Designing a nanobody against a Bacillaceae nucleotidyltransferase domain-containing protein

Target sequence: MAEVHHREAILSKISNILRENLGDKQVTVYLFGSWAKGNIHTSSDIDIAIDHKNLPNGFLYRIRAAFEESTIPYQIDAIDLPNVDENFRNKVFREGIQWDVCKSESPLRTKH

Starting nanobody, numbered sequentially rather than by an antibody scheme: QVQLVESGGGLVQSGDSLRLSCTASGRISDFAFMGWYRQAPGKRRELVADINVNGFTAYADSVKGRFTISRDNTKDTVYLQMNSLKPEDTAVYYCNAFKLAGILYYWGKGTQVTVSS

In silico complex, binder last:
């Protein structure tokens, strides 16, 4: 139906959640799978991967909980990229779209 | 601010081909998707084809097999090759670019394609 608005509206909601939870952290986020390739169906899961070195155990639980509490009507598969096998990680690097979630204007605290 | 400039529209006859171009004022490698939408009089704007930053493409069912989207990062340009044109392809064709960082959309002003029977 209004595919232009639907994909962008959903990705915007996801982006807000990712920025709120990861925006002050040193991470790289990828969109991958069917949503990254453009062939989106109403039943397709949304696949994201989070690459990092130093996030505490349990960060993924918090991200998944935030998605479940949201109004997003799709299942979101959030993957901890350092903990998947190398072939899967390489597929994400090859096929994924990098997603900048950094808070560009740290609304908070200054580093100085 | 990225500007998108379409070209290649015109008046053609049924069965003819046209090639649309969309040139960005910035690097197209920064966009998650670029693509073409069209709007006929009295109808909603609809997706025709798009291509993601890694080269994956998607097409509306009505144009599959006739239209081909492609990109040239060195020219910051996306193309739509339109073959076997039909009167129902008559519309204003708009270039679109979508930047995942910041969820930003850019639209061209459109180019008219008219296919006479």
């Amino acid at each position: 139906m209004a595919e232009v608005h639907h994909r962008e509206a959903i990705l915007s909601k996801i982006s807000n959640i990712l920025r709120e939870n990861l925006g002050d952290k040193q991470v790289t986020v990828y969109l991958f799978g069917s949503w990254a390739k453009g062939n989106i169906h109403t039943s397709s899961d949304i696949d994201i991967a989070i690459d990092h070195k130093n996030l505490p155990n349990g960060f993924l639980y918090r991200i998944r909980a935030a998605f479940e509490e949201s109004t997003i009507p799709y299942q979101i598969d959030a993957i901890d990229l350092p903990n998947v096998d190398e072939n899967f990680r390489n597929k994400v690097f090859r096929e994924g779209i990098q997603w900048d979630v950094c808070k560009s204007e740290s609304p908070l605290r200054t580093k100085h | 601010q990225v500007q998108l400039v379409e070209s290649g529209g015109g008046l053609v006859q049924s069965g003819d081909s046209l090639r649309l171009s969309c040139t960005a004022s910035g690097r197209i490698s920064d966009f998650a998707f670029m693509g073409w939408y069209r709007q006929a009089p009295g109808k909603r704007r609809e997706l025709v084809a798009d291509i993601n930053v890694n080269g994956f493409t998607a097409y509306a069912d009505s144009v599959k097999g006739r239209f081909t989207i492609s990109r040239d990062n060195t020219k910051d340009t996306v193309y739509l090759q339109m073959n076997s044109l039909k009167p129902e392809d008559t519309a204003v064709y708009y270039c679109n670019a979508f930047k995942l960082a910041g969820i930003l959309y850019y639209w061209g002003k459109g180019t008219q394609v008219t296919v006479s029977s």

All structures and effects on binding described here are computed estimates, and none has been tested by experiment.

Design 1. Is the N52->I variant, altered in CDR2, predicted to be a stronger binder than the starting nanobody, our first baseline? Result: No, much weaker. In the baseline, N52 hydrogen-bonds to the backbone of target A36 and rests against target I97. Isoleucine is similar in size but has no amide to make that bond, and the variant cannot be reliably placed on the target. Losing the bond is a plausible cause, though the branched shape could also fit poorly.

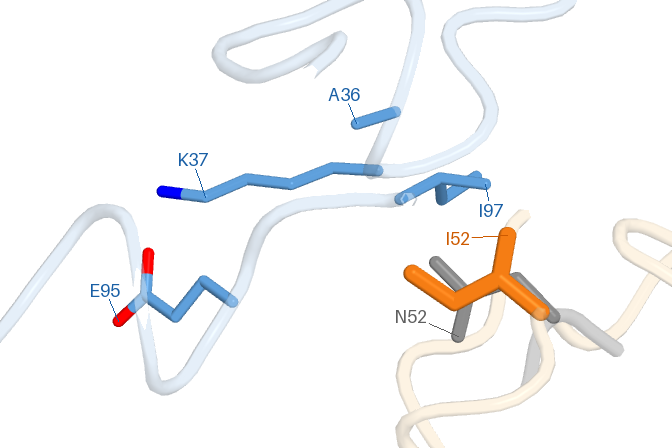
N52->I beside target A36, K37, E95 and I97, with the old side chain gray, the new one orange and the target's residues blue. Only one of the repeated predictions is pictured each time, with dashes for its possible hydrogen bonds; the text goes by what most predictions agree on, which may be fewer bonds.

Design 2. In your opinion, does L100->V/Y105->F, in CDR3, push the predicted affinity up or down? Result: Down, by a wide margin. Binder L100 sits among the hydrophobic target residues L11, L31, I97 and W99, while Y105 lies against target E8. Valine shortens the first side chain, and phenylalanine removes the hydroxyl from the second. No dependable complex emerges, and because the replacements come together, neither can be singled out.

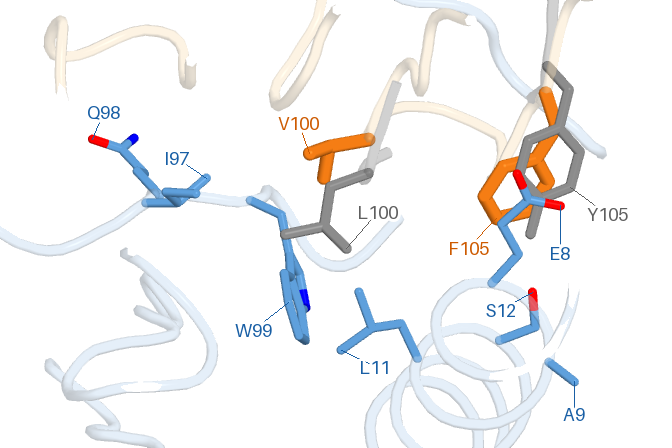
L100->V/Y105->F, shown with target residues including E8, L11, I97 and W99.

Design 3. What binding outcome would you expect from N54->Y, in CDR2, relative to the baseline? Result: Likely severely impaired. The small amide of N54 hydrogen-bonds to the backbone of target E95 and G96, where a helix gives way to a loop. Tyrosine carries its polar group much farther out, on a rigid ring, and probably cannot reach back to the same atoms. The model finds no convincing way to dock this variant.

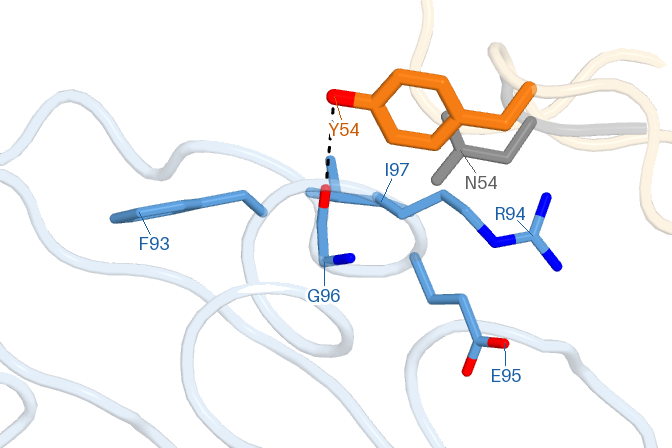
N54->Y near target R94, E95, G96 and I97.

Design 4. Does F33->R, in CDR1, make a stronger predicted binder than the baseline? Result: No, a far weaker one. The ring of F33 touches target R7, A36, G38 and I97, bridging separate stretches of the target chain. Arginine would put a flexible, positively charged side chain there, close to the like charge of R7. Either the lost ring or the added charge could explain why the binding position becomes uncertain.

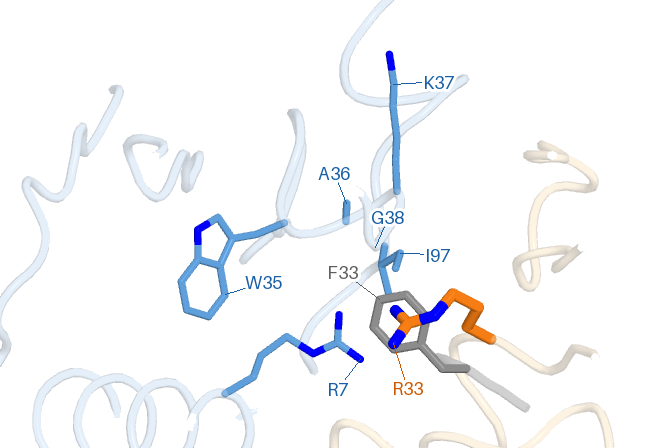
F33->R with target R7, A36, G38 and I97 among the residues drawn.

Design 5. Which way do you think N52->L moves the modeled affinity? Result: Sharply down. Leucine is closer in shape to asparagine than isoleucine is, yet it too leaves the nanobody without a credible docking position. Both replacements give up the hydrogen bond to the backbone of target A36. This suggests that position 52 needs its polar group, and that a hydrophobic side chain is no substitute even with target I97 nearby.

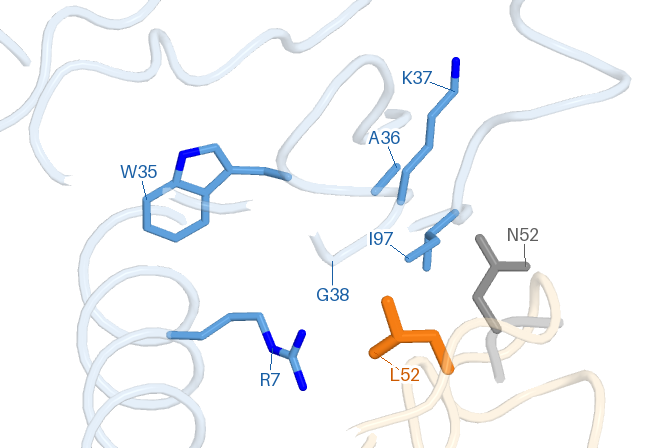
N52->L beside target W35, A36, K37 and I97.

Design 6. What is the expected binding outcome of Y105->D relative to the baseline? Result: Likely improved. The tyrosine that lay against target E8 becomes an aspartate close to that same glutamate, a pairing of like charges that would normally be unfavorable. The nanobody also shifts on the target: F33 gains contact with target K37, I103 reaches target W99, and D50 loses its salt bridge to target R7. The benefit may come from this reseating, since the local contact does not explain it. Y105->D is carried forward in the new baseline.

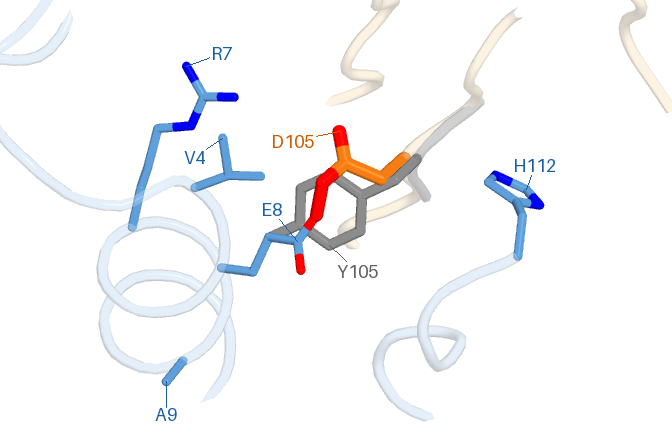
Y105->D next to target V4, R7, E8 and A9.

Design 7. Is the F56->D variant, altered in CDR2, predicted to bind more strongly than this baseline? Result: No, far more weakly. F56 lies against target K37 and E95, whose side chains offer hydrocarbon stretches as well as charged tips. An aspartate might seem a good partner for the lysine, but it removes the broad ring and brings a negative charge toward the glutamate. The modeling yields no trustworthy complex.

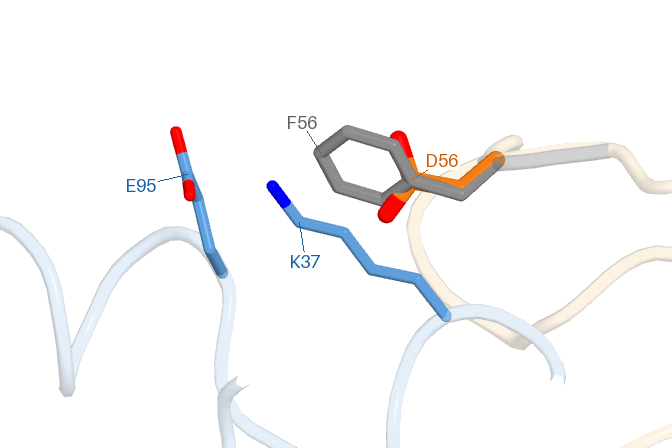
F56->D laid onto the earlier design's pose, with target K37 and E95.

Design 8. Would you say F56->Q raises or lowers the predicted affinity? Result: It lowers it greatly. Glutamine is neutral and could in principle hydrogen-bond to target K37 or E95, but again no reliable binding position is found. Charge repulsion therefore cannot account for both outcomes at position 56. The simpler inference is that this spot needs the flat, nonpolar surface of the phenylalanine.

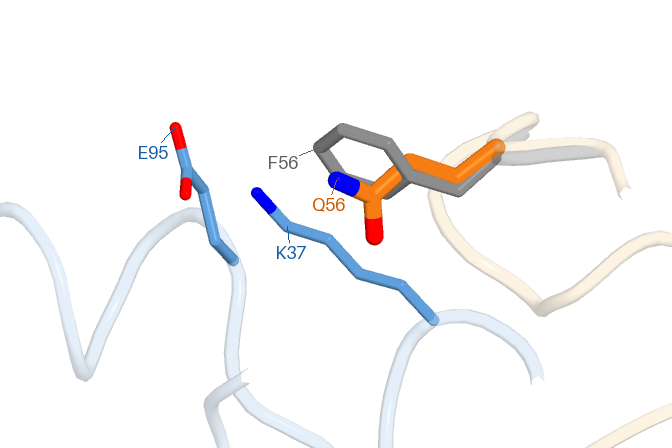
F56->Q superimposed on the earlier design's pose, beside target K37 and E95.

Design 9. How would you expect A32->F, in CDR1, to bind relative to the baseline? Result: Likely much worse. A32 meets target I97 with only a methyl group. A larger hydrophobic side chain can help when there is a cavity to fill, but this variant cannot be docked with any certainty. There is probably too little room for a ring.

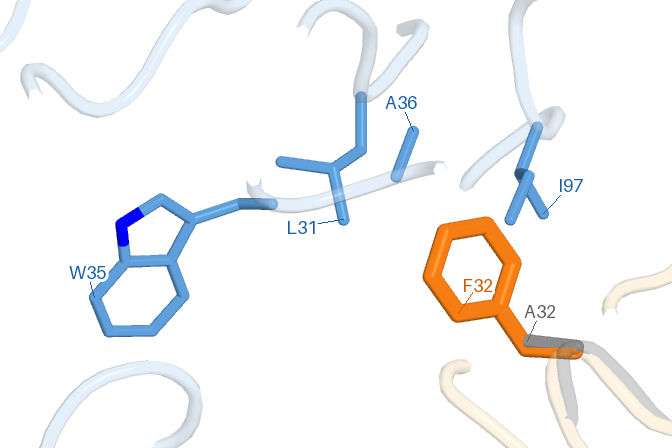
A32->F among target L31, W35, A36 and I97.

Design 10. Is L104->R, in CDR3, a stronger binder than the baseline by prediction? Result: No, about equivalent. L104 rests against R109 in the target's C-terminal tail. The new arginine gives up that contact and only grazes target E8, without forming a salt bridge. The position appears to be peripheral, and the replacement is not kept.

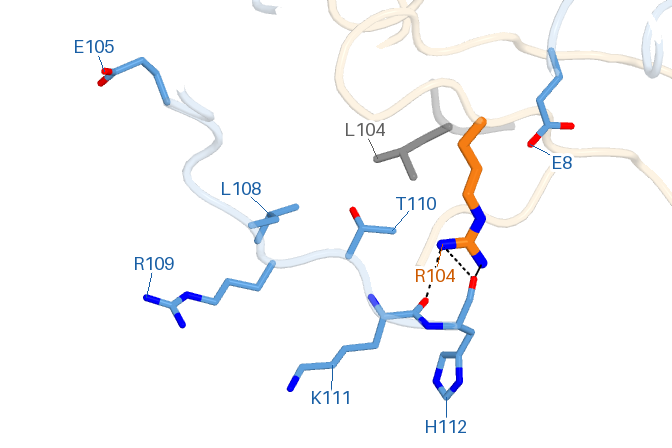
L104->R with target E8 and tail residues including E105 and R109.

Design 11. What is your guess for L104->Y: does the computed affinity go up or down? Result: Neither direction, it seems. Tyrosine preserves the contact with target R109 and adds a hydrogen bond to it, while neighboring I103 loses touch with target S15. The gain and loss may cancel, or a bond to a possibly mobile tail may be worth little. The baseline stays as it is.

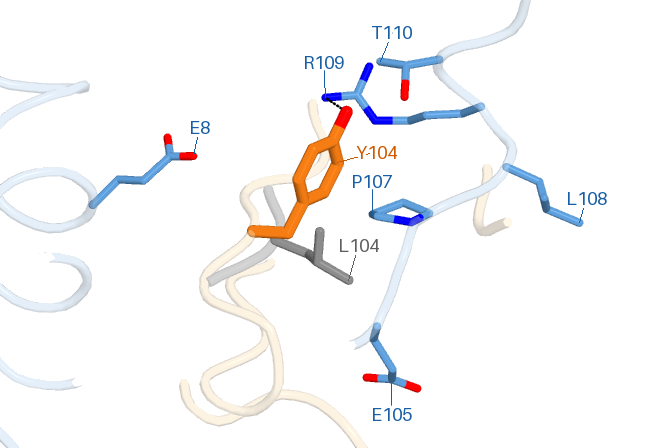
L104->Y near target E8, L108 and R109.

Design 12. What binding outcome do you expect for L100->I relative to the baseline? Result: Likely impaired. L100 now contacts target L31, I97 and W99, and makes a backbone hydrogen bond to W99. Isoleucine keeps the side-chain contacts with L31 and W99 but loses both I97 and the hydrogen bond. Elsewhere, D50 regains its salt bridge to target R7 and A58 settles against target G38, which evidently does not compensate. The two side chains are isomers, so the result points to shape: branching next to the backbone seems to suit this pocket less well.

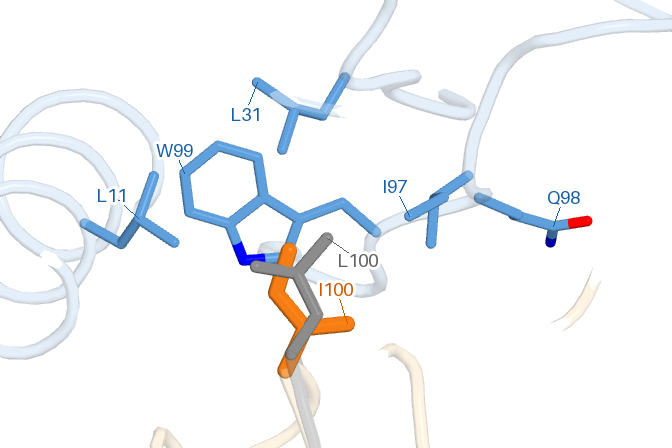
L100->I among target L11, L31, I97 and W99.

Design 13. Is the I103->V/L104->K variant, altered in CDR3, predicted to be a stronger binder than the baseline? Result: Yes, much stronger. I103 touches target E8, L11, S12, S15 and W99, whereas the smaller valine keeps only the first three, all on one helix. At 104, the contact with target R109 is exchanged for a glancing one between lysine and target E8. Binder D105 also gains a backbone hydrogen bond to E8, so CDR3 may be sitting more snugly on the helix. Neither replacement is tested alone, so the credit belongs to the pair, and both enter the baseline.

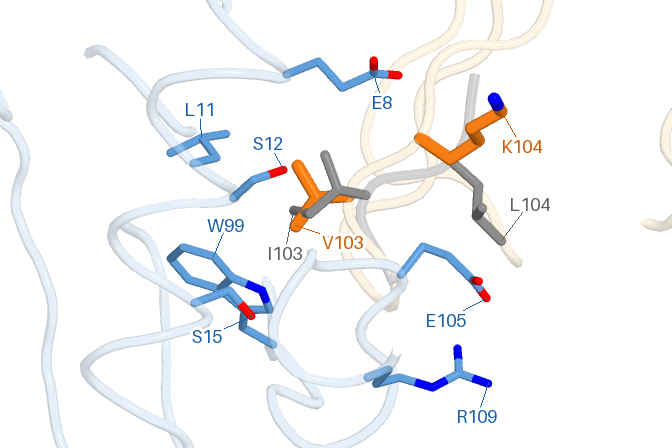
I103->V/L104->K with target residues including E8, L11, S12, W99 and R109.

Design 14. In your view, does F56->Q/F98->D, spanning CDR2 and CDR3, send the predicted affinity up or down? Result: Steeply down. Two rings are removed at once, F56 from target K37 and E95, and F98 from target R7 and L11. Aspartate could in principle pair with R7, but the variant has no well-defined place on the target. F56->Q was already very damaging by itself in design 8, so this says little about F98->D.

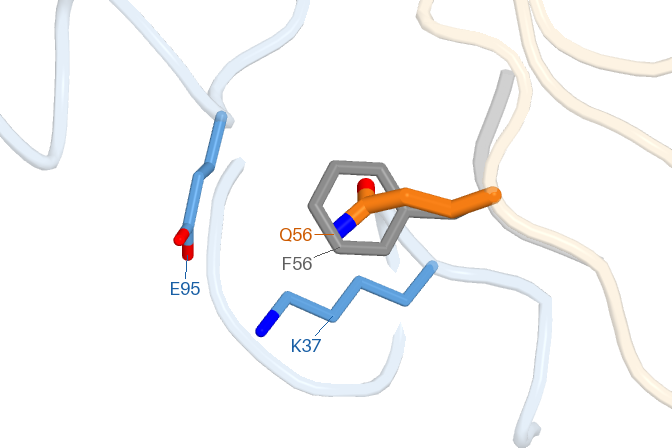
F56->Q laid over the earlier design's pose, next to target K37 and E95.

Design 15. What outcome for binding would you expect from L100->F? Result: Likely greatly impaired relative to the baseline. Phenylalanine keeps leucine's contacts with target L31, I97 and W99 and adds target L11, but the backbone hydrogen bond to W99 disappears. Elsewhere, F33 loses target K37, framework R45 meets target M1, and the salt bridge from D50 to target R7 returns. The ring may prop CDR3 out of position. Both single replacements at 100 lose the same backbone bond, which suggests that leucine's shape helps maintain it.

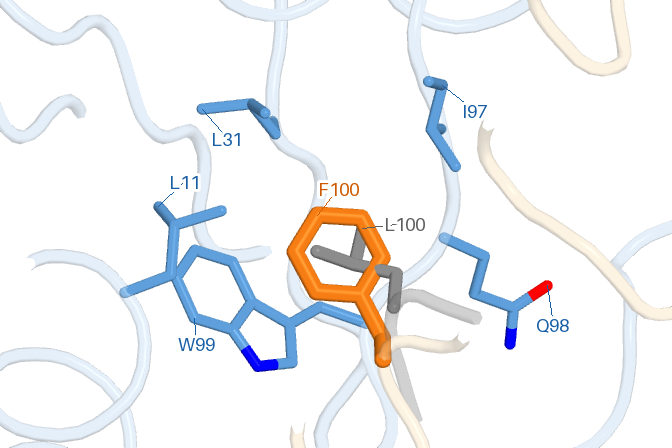
L100->F among target L11, L31, I97 and W99.

Design 16. Is A58->N, in CDR2, modeled as a stronger binder than the baseline? Result: Yes, stronger. Alanine only brushes target K37 and G38. Asparagine reaches far enough to hydrogen-bond to the backbone of K37 and lie against G38, although F33 loses its contact with target I97. Glycine has no side chain to shield the nearby backbone, which probably makes this a good place for a small amide. The replacement joins the baseline.

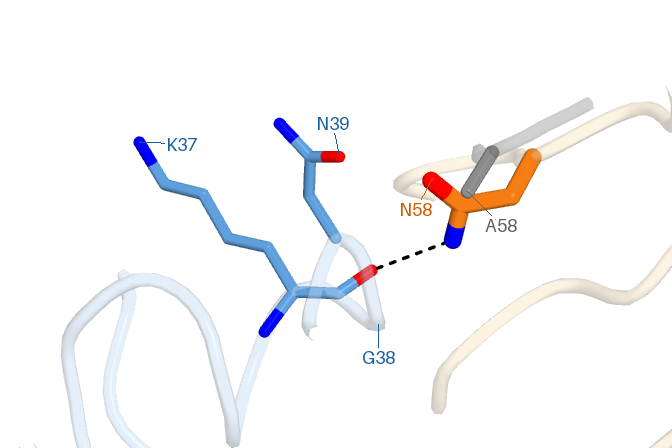
A58->N beside target K37, G38 and N39.

Design 17. Do you think F98->L, in CDR3, pushes the predicted affinity up or down? Result: Down, and a long way. F98 lies against target R7 and L11, while leucine keeps R7 but trades L11 for E8. The surroundings rearrange too: R7 loses its hydrogen bond with binder N96 and the salt bridge it has by now formed with D105, and instead contacts F33 and pairs with D50. F33 also leaves target K37, and N52 touches target I97. The ring of F98 may both cover L11 and hold R7 where CDR3 can engage it, so the baseline keeps it.

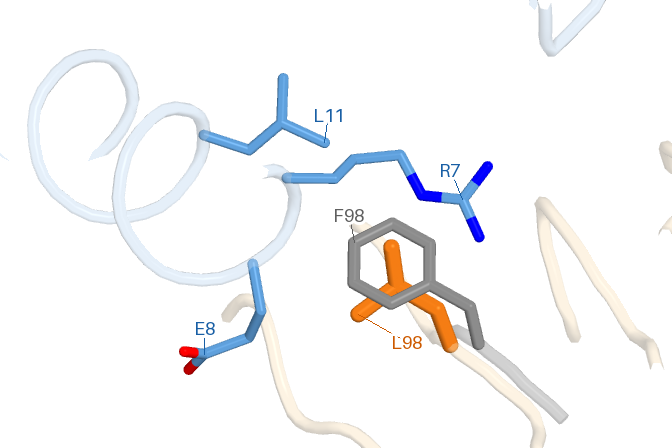
F98->L with target R7, E8 and L11.

The best design overall is design 16, which carries A58->N/I103->V/L104->K/Y105->D. It is predicted to bind far better than the starting nanobody, and its interface is modeled with confidence.

Final sequence: QVQLVESGGGLVQSGDSLRLSCTASGRISDFAFMGWYRQAPGKRRELVADINVNGFTNYADSVKGRFTISRDNTKDTVYLQMNSLKPEDTAVYYCNAFKLAGVKDYWGKGTQVTVSS

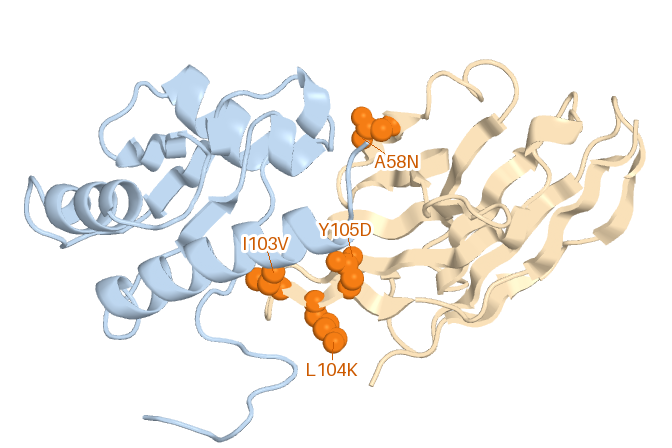
The whole final complex, with the target pale blue, the binder pale orange and the side chains that differ from the start as orange spheres.

What does this target want from a binder? The predictions favor small amides facing its backbone: binder N52 at target A36, N54 at E95 and G96, and N58 at K37. Around them they favor aromatic rings, with binder F33 over target A36 to G38, F56 against K37 and E95, and F98 against R7 and L11. Near target I97, binder position 32 does better with alanine than with a ring, and the pocket formed by target L31, I97 and W99 prefers leucine at binder position 100.

Along the target's first helix, the predictions favor binder V103 together with K104, although position 104 by itself tolerates arginine or tyrosine with little change. They also favor binder D105, which in the final model pairs with target R7 and makes a backbone hydrogen bond to E8 despite the like charge. The untested framework residues Y37 and W107 cover target V4.

The predictions argue against hydrophobic or bulky substitutes for the amides at binder positions 52 and 54, polar substitutes for the rings at 33 and 56, leucine at 98, and isoleucine or phenylalanine at 100. They also caution against trusting one attractive contact, since the salt bridge from binder D50 to target R7 vanishes in an improved design and returns only in designs predicted to bind more weakly.